Client: The target is formate dehydrogenase subunit delta from Marinobacter lipolyticus.

Target sequence: MPKESTAHLVKMINQIAANCPYQDDPAAITQATTNHIHKFWAHSMKEDIVTYLEAGGEGLSPAAVEAIRALESRLRPAR

Starting minibinder: MITRRVPLSELSRKRAEEQIAAYSDAENVSVRIEDGFLVITLTGFEEETPNMTPAEIQWLRLTLELMVEYMKKQ

Folding the sequences together gives this model.
């Protein structure tokens, strides 16, 4: 069961992705949602949601999962 | 730019200070205290999308509302 703050982030990204104005193109949804979160979420929020997906990501919509995967690449370049 | 003002009576002082610190070096988000309000401003989107549609504007407003809810939840 995630922390209350992380559970709230799950709600947020699911709603952000679901309300993206480019709903007829999955790639555009991913790109726009990722850019949106990258710009407007605090760094700790971005790290928390990426860590949550790594742990299984229960409750994330498919669109949210794809956006977080793209976000992770921007935050954590390959080692 | 889009701004939301949240009365400090709606969140703890500690929580407000945490949010100010969390965004202290952010390029697109300003969080500050003015006259008993926590003031949150989203910026920088105008240069990338100068002719935003109503749907895009509503999307940014949703993002700001969700951020405010997150800030108030601790």
């Amino acid at each position: 069961m995630p922390k209350e703050s992380t559970a709230h982030l799950v709600k947020m990204i699911n709603q952000i992705a679901a309300n993206c104005p480019y709903q007829d193109d999955p790639a555009a949804i991913t790109q726009a949602t990722t850019n949106h979160i990258h710009k407007f979420w605090a760094h700790s929020m971005k790290e928390d949601i990426v860590t949550y997906l790594e742990a299984g990501g229960e409750g994330l919509s498919p669109a949210a999962v794809e956006a977080i995967r793209a976000l992770e690449s921007r935050l954590r370049p390959a080692r | 730019m889009i701004t939301r003002r949240v009365p400090l009576s709606e969140l703890s002082r500690k929580r407000a200070e945490e949010q100010i610190a969390a965004y202290s070096d952010a390029e697109n988000v300003s969080v500050r205290i003015e006259d008993g309000f926590l003031v949150i401003t989203l910026t920088g989107f105008e240069e990338e999308t100068p002719n935003m549609t109503p749907a895009e504007i509503q999307w940014l407003r949703l993002t700001l509302e969700l951020m405010v809810e997150y800030m108030k939840k601790q």

Consultant: The structures are computed rather than measured, so every effect on binding is a prediction.

Client: What does alanine in place of the binder's Gln19 do?

Consultant: The mutant ranks about the same, so the starting design stays. Neither side chain, in the first helix, keeps hold of the target, though binder Phe45 loses its contact with target Phe40.

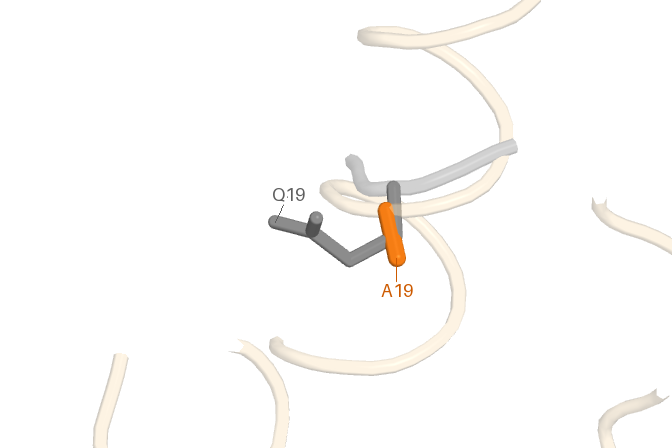
Alanine in place of binder Gln19, with the old side chain gray, the new one orange and no target residue, otherwise blue, near enough to draw. Each close-up shows one of several predicted models, with close polar atoms joined by dashes; the text counts only contacts that most of the models share.

Client: What about glutamate in place of Ala22, leucine in place of Phe45 and isoleucine in place of Met67?

Consultant: Binding is about as likely, by the model, and none is kept. Glu22 gains a hydrogen bond to target Ser44, Leu45 still meets target Phe40, and Ile67 touches target Trp41 as well as Phe40. Added contacts need not improve a design.

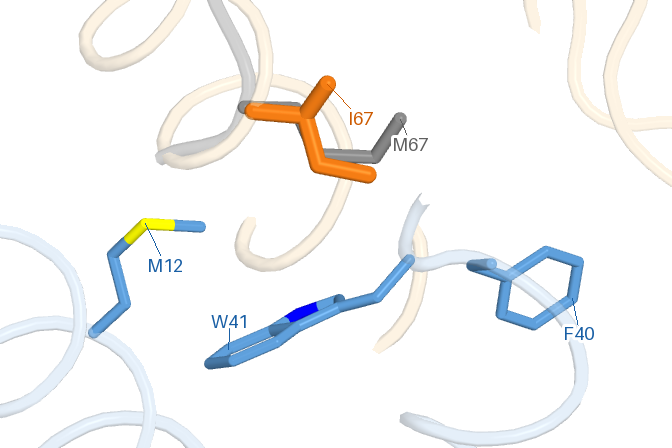
Isoleucine in place of binder Met67, with target Met12, Phe40 and Trp41.

Client: And phenylalanine in place of Tyr23, serine in place of Thr43 and leucine in place of Met52?

Consultant: The ranking holds level, so the start remains. Lacking the hydroxyl, Phe23 gives up a hydrogen bond to the backbone of target Ala42 but lies against target Trp41, Ala42 and Met45. The two loop substitutions make little or no contact.

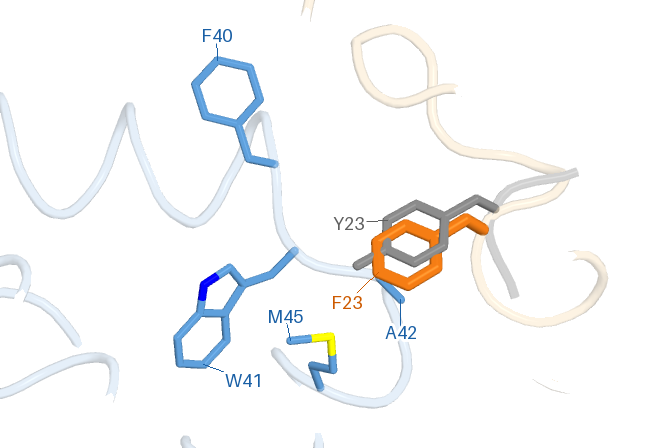
Phenylalanine in place of binder Tyr23, with target Phe40, Trp41, Ala42 and Met45.

Client: Suppose phenylalanine in place of Tyr23 comes with threonine in place of Ile57 and alanine in place of Lys73?

Consultant: This also ties with the start and is set aside. Phe23 makes the same trade, position 57 stays off the interface, and Ala73 still touches target His8. Binder Tyr70 loses that histidine, and binder Leu66 loses target Ile16.

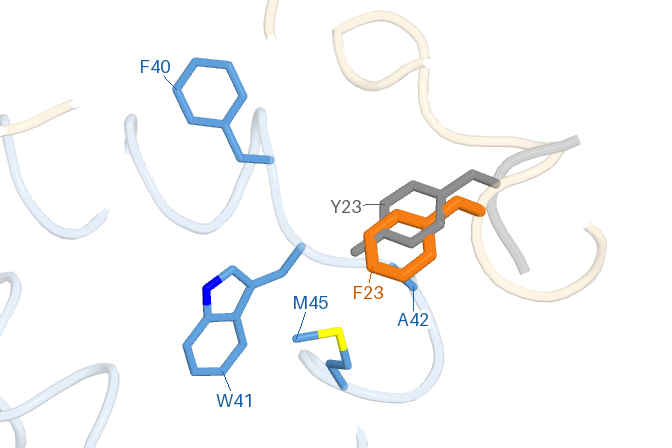
Phenylalanine in place of binder Tyr23, beside target Phe40, Trp41, Ala42 and Met45.

Client: How does lysine in place of Glu69 fare?

Consultant: It is no more or less likely to bind, by the model, and is not kept. Reversing this charge in the second helix removes a salt bridge to target Lys11 and leaves only a graze of target His8, suggesting the bridge is dispensable.

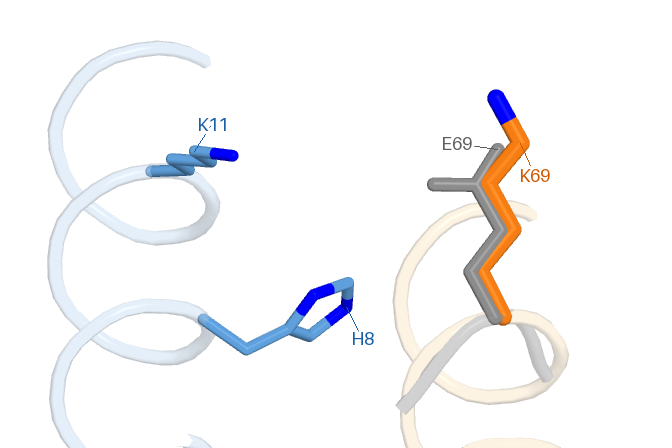
Lysine in place of binder Glu69, with target His8 and Lys11.

Client: What of histidine in place of Asn28, tryptophan in place of Phe45 and serine in place of Lys73?

Consultant: The rank hardly moves, so the start stands. In the binder's loops, His28 preserves the contacts with target Lys39 and Phe40, while Trp45 lets go of Phe40. The short Ser73 only brushes target His8.

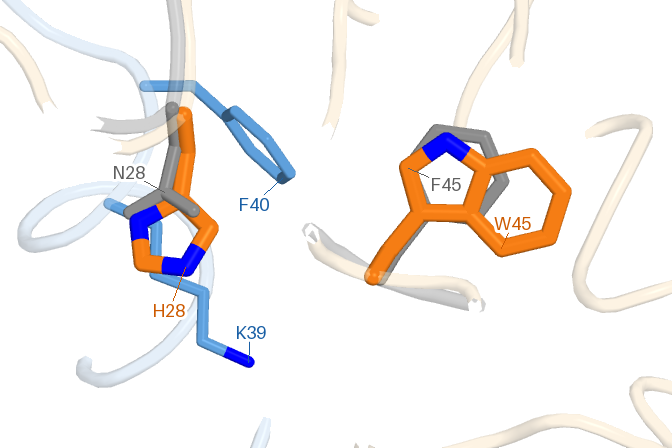
Histidine in place of binder Asn28 and tryptophan in place of Phe45, with target Lys39 and Phe40.

Client: And arginine in place of Glu18?

Consultant: It ranks higher and becomes the best design so far. Neither side chain at this first-helix position steadily touches the target. Binder Phe45 loosens from target Phe40, and binder Tyr70 loses a backbone hydrogen bond with target His8, so the contacts do not explain the gain.

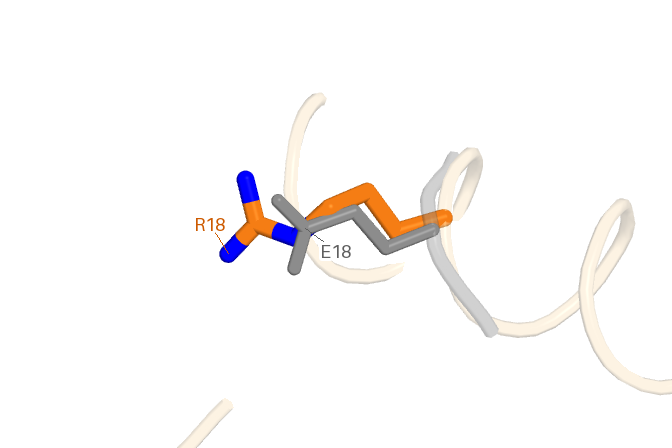
Arginine in place of binder Glu18, with no target residue near enough to draw.

Client: With Arg18 kept, what about valine in place of Ala22, glutamate in place of Phe45 and phenylalanine in place of Met67?

Consultant: That mutant ranks lower and is dropped. Val22 remains marginal and Glu45 has no lasting contact. Phe67 reaches target Met12 and Trp41 besides Phe40, but binder Leu60 loses target His36 and binder Thr63 loses Phe40. The rigid ring may shift the second helix, though its effect is not isolated.

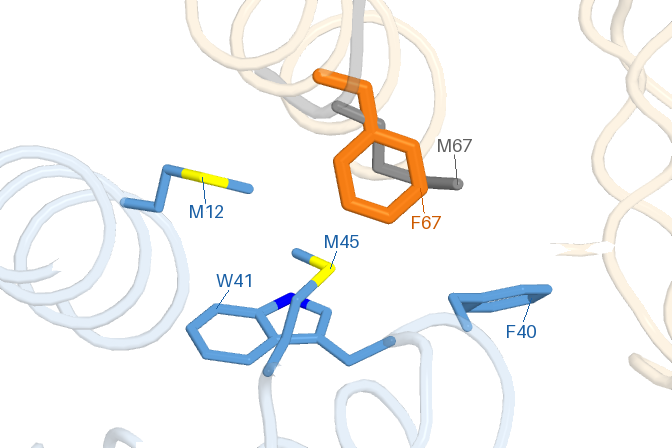
Phenylalanine in place of binder Met67, with target Met12, Phe40, Trp41 and Met45.

Client: How about glutamate in place of Ala22, arginine in place of Gln58 and alanine in place of Lys73?

Consultant: It ranks alongside the best design so far, which stays. Glu22 again hydrogen-bonds to target Ser44, position 58 remains clear of the target, and Ala73 scarcely reaches target His8.

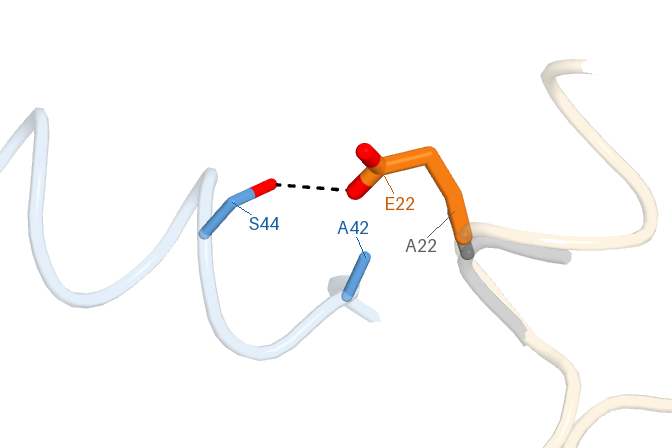
Glutamate in place of binder Ala22, with target Ala42 and Ser44.

Client: What happens with phenylalanine in place of Tyr23, lysine in place of Thr43 and isoleucine in place of Met67?

Consultant: By the model, this mutant is more likely to bind, and all three carry forward. Phe23 trades its hydrogen bond to target Ala42 for nonpolar contact with target Met45. Ile67 keeps target Phe40, which Lys43 only skims. Binder Phe45 and Tyr70 regain their lost contacts, while binder Glu48 loses its salt bridge to target Lys39. Phe23 and Ile67 each appear in earlier ties, so no single substitution earns the credit.

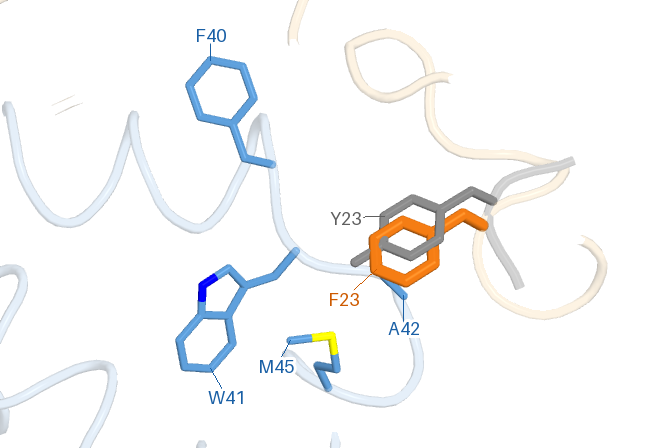
Phenylalanine in place of binder Tyr23, near target Phe40, Trp41, Ala42 and Met45.

Client: And phenylalanine in place of Glu56, glutamine in place of Trp59 and histidine in place of Ile67?

Consultant: It ranks far lower and is discarded. Binder Trp59 hydrogen-bonds to the backbone of target Ile16 and spreads across target Ile16, Asn19, Cys20, Pro21, Ala32, Thr33 and His36; glutamine merely grazes part of that patch. Phe56 loses target Pro21 and Tyr22, while His67 gains a hydrogen bond to the backbone of target Phe40. Losing the broad indole ring is a plausible cause, among several.

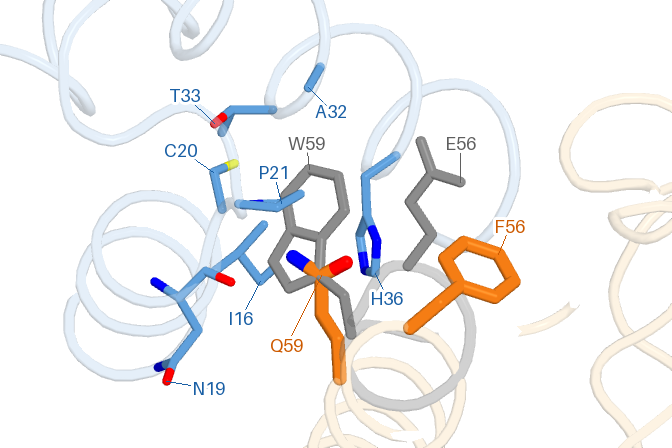
Glutamine in place of binder Trp59 and phenylalanine in place of Glu56, with target residues including Ile16, Asn19, Pro21 and His36.

Client: What about glutamine in place of Glu56, tyrosine in place of Trp59 and asparagine in place of Tyr70?

Consultant: Binding is much less likely, by the model, so none is kept. Tyr59 retains the hydrogen bond to target Ile16 but misses target Ala32 and Thr33, and Gln56 loses target Tyr22. Asn70 hydrogen-bonds to target His8 and touches Met12, but gives up the ring's contacts with target Ser5, Leu9 and Met45. Thinner packing at both ends of the binder's helix may be responsible.

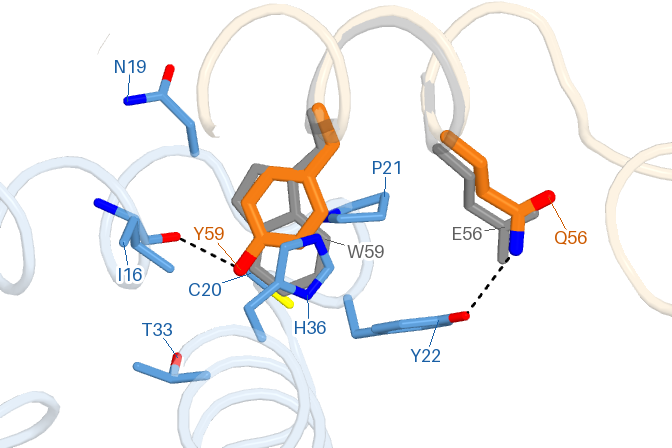
Tyrosine in place of binder Trp59 and glutamine in place of Glu56, with target residues including Ile16, Pro21, Tyr22 and Thr33.

Client: How does histidine in place of Lys73 do?

Consultant: Its rank is essentially unchanged, and Lys73 stays. His73 adds a hydrogen bond to target His8 while binder Tyr70 loses hold of that residue, perhaps an even exchange. Binder Glu48 also regains its bridge to target Lys39.

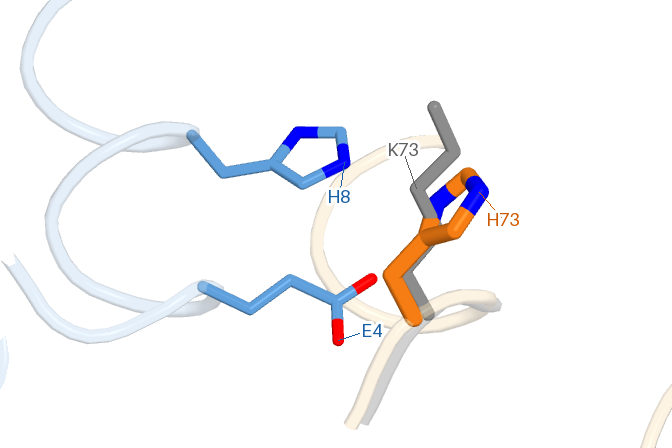
Histidine in place of binder Lys73, with target Glu4 and His8.

Client: And glutamate in place of Ala22, glutamate in place of Thr49 and asparagine in place of Thr63?

Consultant: This mutant ranks higher, making it the best design so far. Glu22 hydrogen-bonds to target Ser44, and loop residue Glu49 has no stable partner. Asn63 gives up threonine's hydrogen bond to target His36 and its contact with Phe40, resting against target Ile16 and His36. Binder Trp59 and Leu60 both lose His36. The Ser44 bond also appears in two ties, so it may not explain the gain alone.

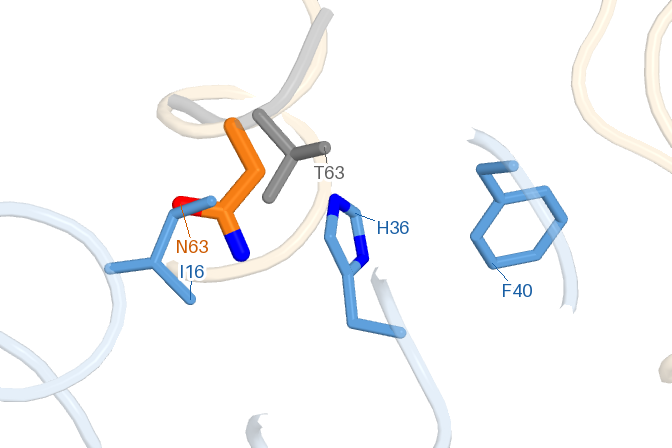
Asparagine in place of binder Thr63, with target Ile16, His36 and Phe40.

Client: From there, what of valine in place of Trp59, asparagine in place of Leu66 and serine in place of Lys73?

Consultant: The model makes it far less likely to bind, and it is dropped. Of tryptophan's partners, Val59 keeps only target Asn19. Asn66 hydrogen-bonds to target Gln15, and Ser73 still touches target His8. Small valine probably cannot cover the indole's patch, although losing the nonpolar Leu66 may also matter.

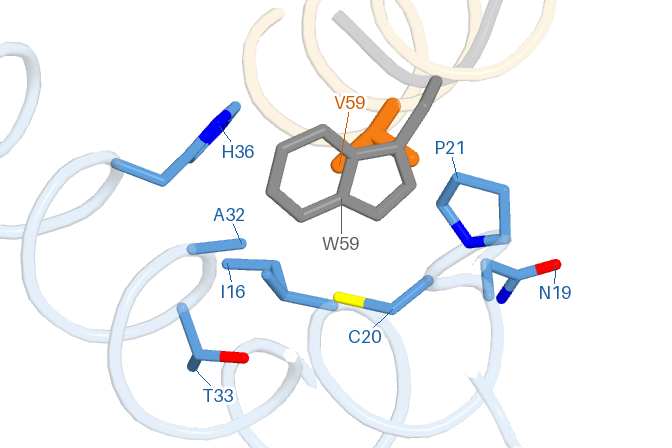
Valine in place of binder Trp59, with target residues including Ile16, Asn19, Cys20 and Pro21.

Client: What does leucine in place of Asn63 do?

Consultant: It ranks far lower, so Asn63 stays. Leucine touches the same target Ile16 and His36, and neighboring binder residues even gain contacts, though binder Lys73 loses target His8. The contacts hardly explain such a fall. Since the two side chains are similar in shape, polarity may matter beside His36.

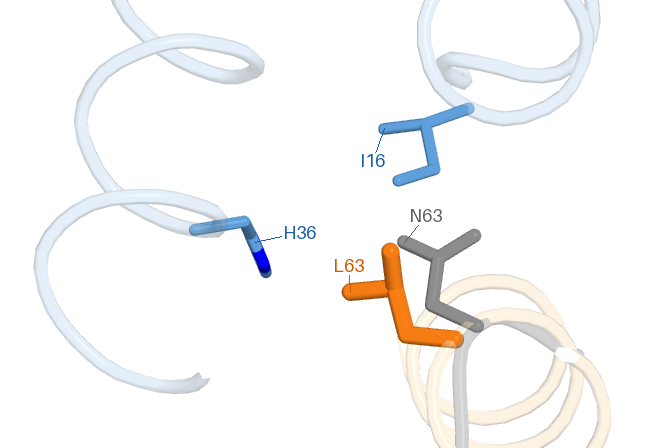
Leucine in place of binder Asn63, with target Ile16 and His36.

Client: How about arginine in place of Phe23, leucine in place of Asn28 and tryptophan in place of Val29?

Consultant: A much lower rank rules this mutant out. Arg23 keeps target Ala42 but loses Trp41 and Met45, and binder Glu22 loses its bond to target Ser44. Leu28 leaves target Phe40, while Trp29, on the second strand, settles against it. A charge may suit the nonpolar patch poorly, but the three effects cannot be separated.

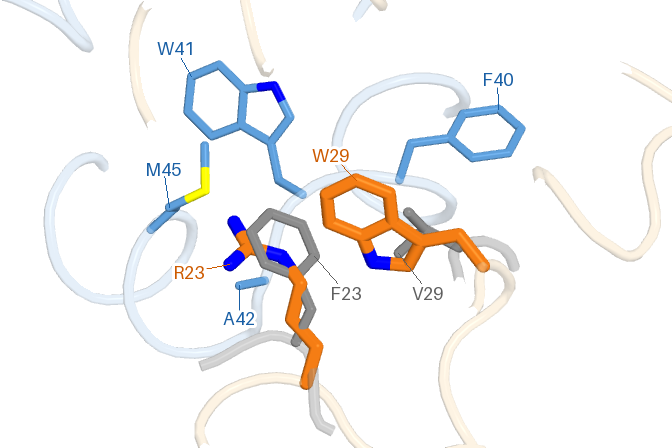
Arginine in place of binder Phe23 and tryptophan in place of Val29, with target Phe40, Trp41, Ala42 and Met45.

Client: And serine in place of Leu42, valine in place of Glu56 and valine in place of Asn63?

Consultant: It is far less likely to bind, by the model, and is not kept. Ser42, on the third strand, still meets target Phe40, and Val63 still meets target Ile16 and His36, but Val56 cannot hydrogen-bond to target Tyr22. The result fits a polar preference at binder position 63 without proving it.

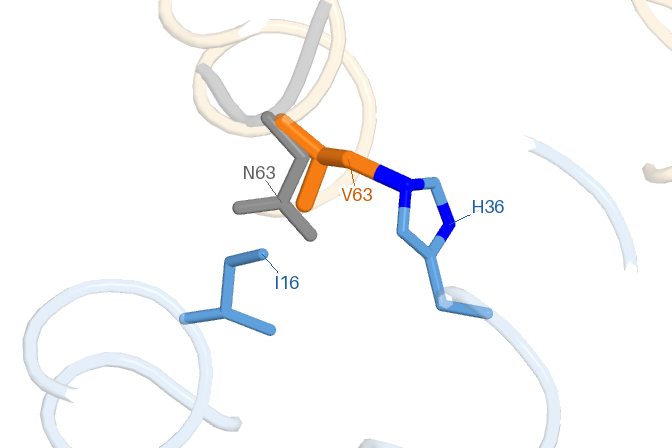
Valine in place of binder Asn63, with target Ile16 and His36.

Client: Which design is best overall?

Consultant: The one carrying Arg18, Glu22, Phe23, Lys43, Glu49, Asn63 and Ile67. It ranks far higher than the start, with a confidently predicted interface.

Final sequence: MITRRVPLSELSRKRAERQIAEFSDAENVSVRIEDGFLVITLKGFEEEEPNMTPAEIQWLRLNLELIVEYMKKQ

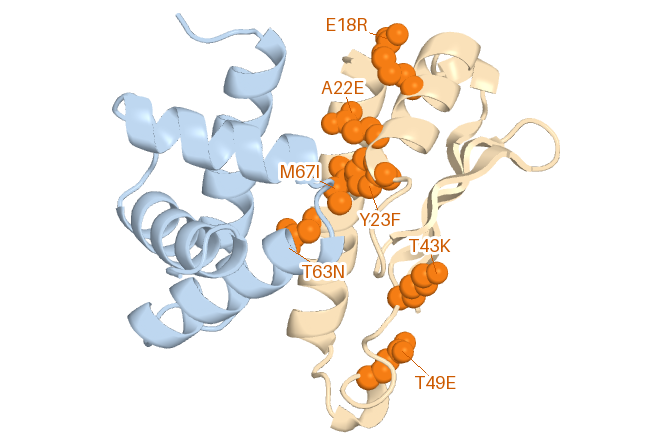
The final complex, with the target pale blue, the binder pale orange and side chains that differ from the start as orange spheres.

Client: What does this target want from a binder?

Consultant: The predictions favor a helix with tryptophan at 59, covering target Ile16 and Asn19 through Pro21, glutamate at 56 bonding to target Tyr22, and a small polar residue at 63 beside target His36. Further along, binder Leu66 and Tyr70 cover the target helix around Met12. The target's Phe40, Trp41 and Met45 suit nonpolar partners, supplied by binder Phe23, Leu42, Phe45, Leu60 and Ile67, with Glu22 bonding to target Ser44 nearby. Binder Arg18 is favored without any steady contact, while positions 69 and 73 tolerate change.

The clearest thing to avoid is leucine at binder position 63. Every mutant replacing Trp59 or Glu56 also ranks far lower, and arginine at 23 and phenylalanine at 67 look unfavorable, though those warnings all rest on combined substitutions.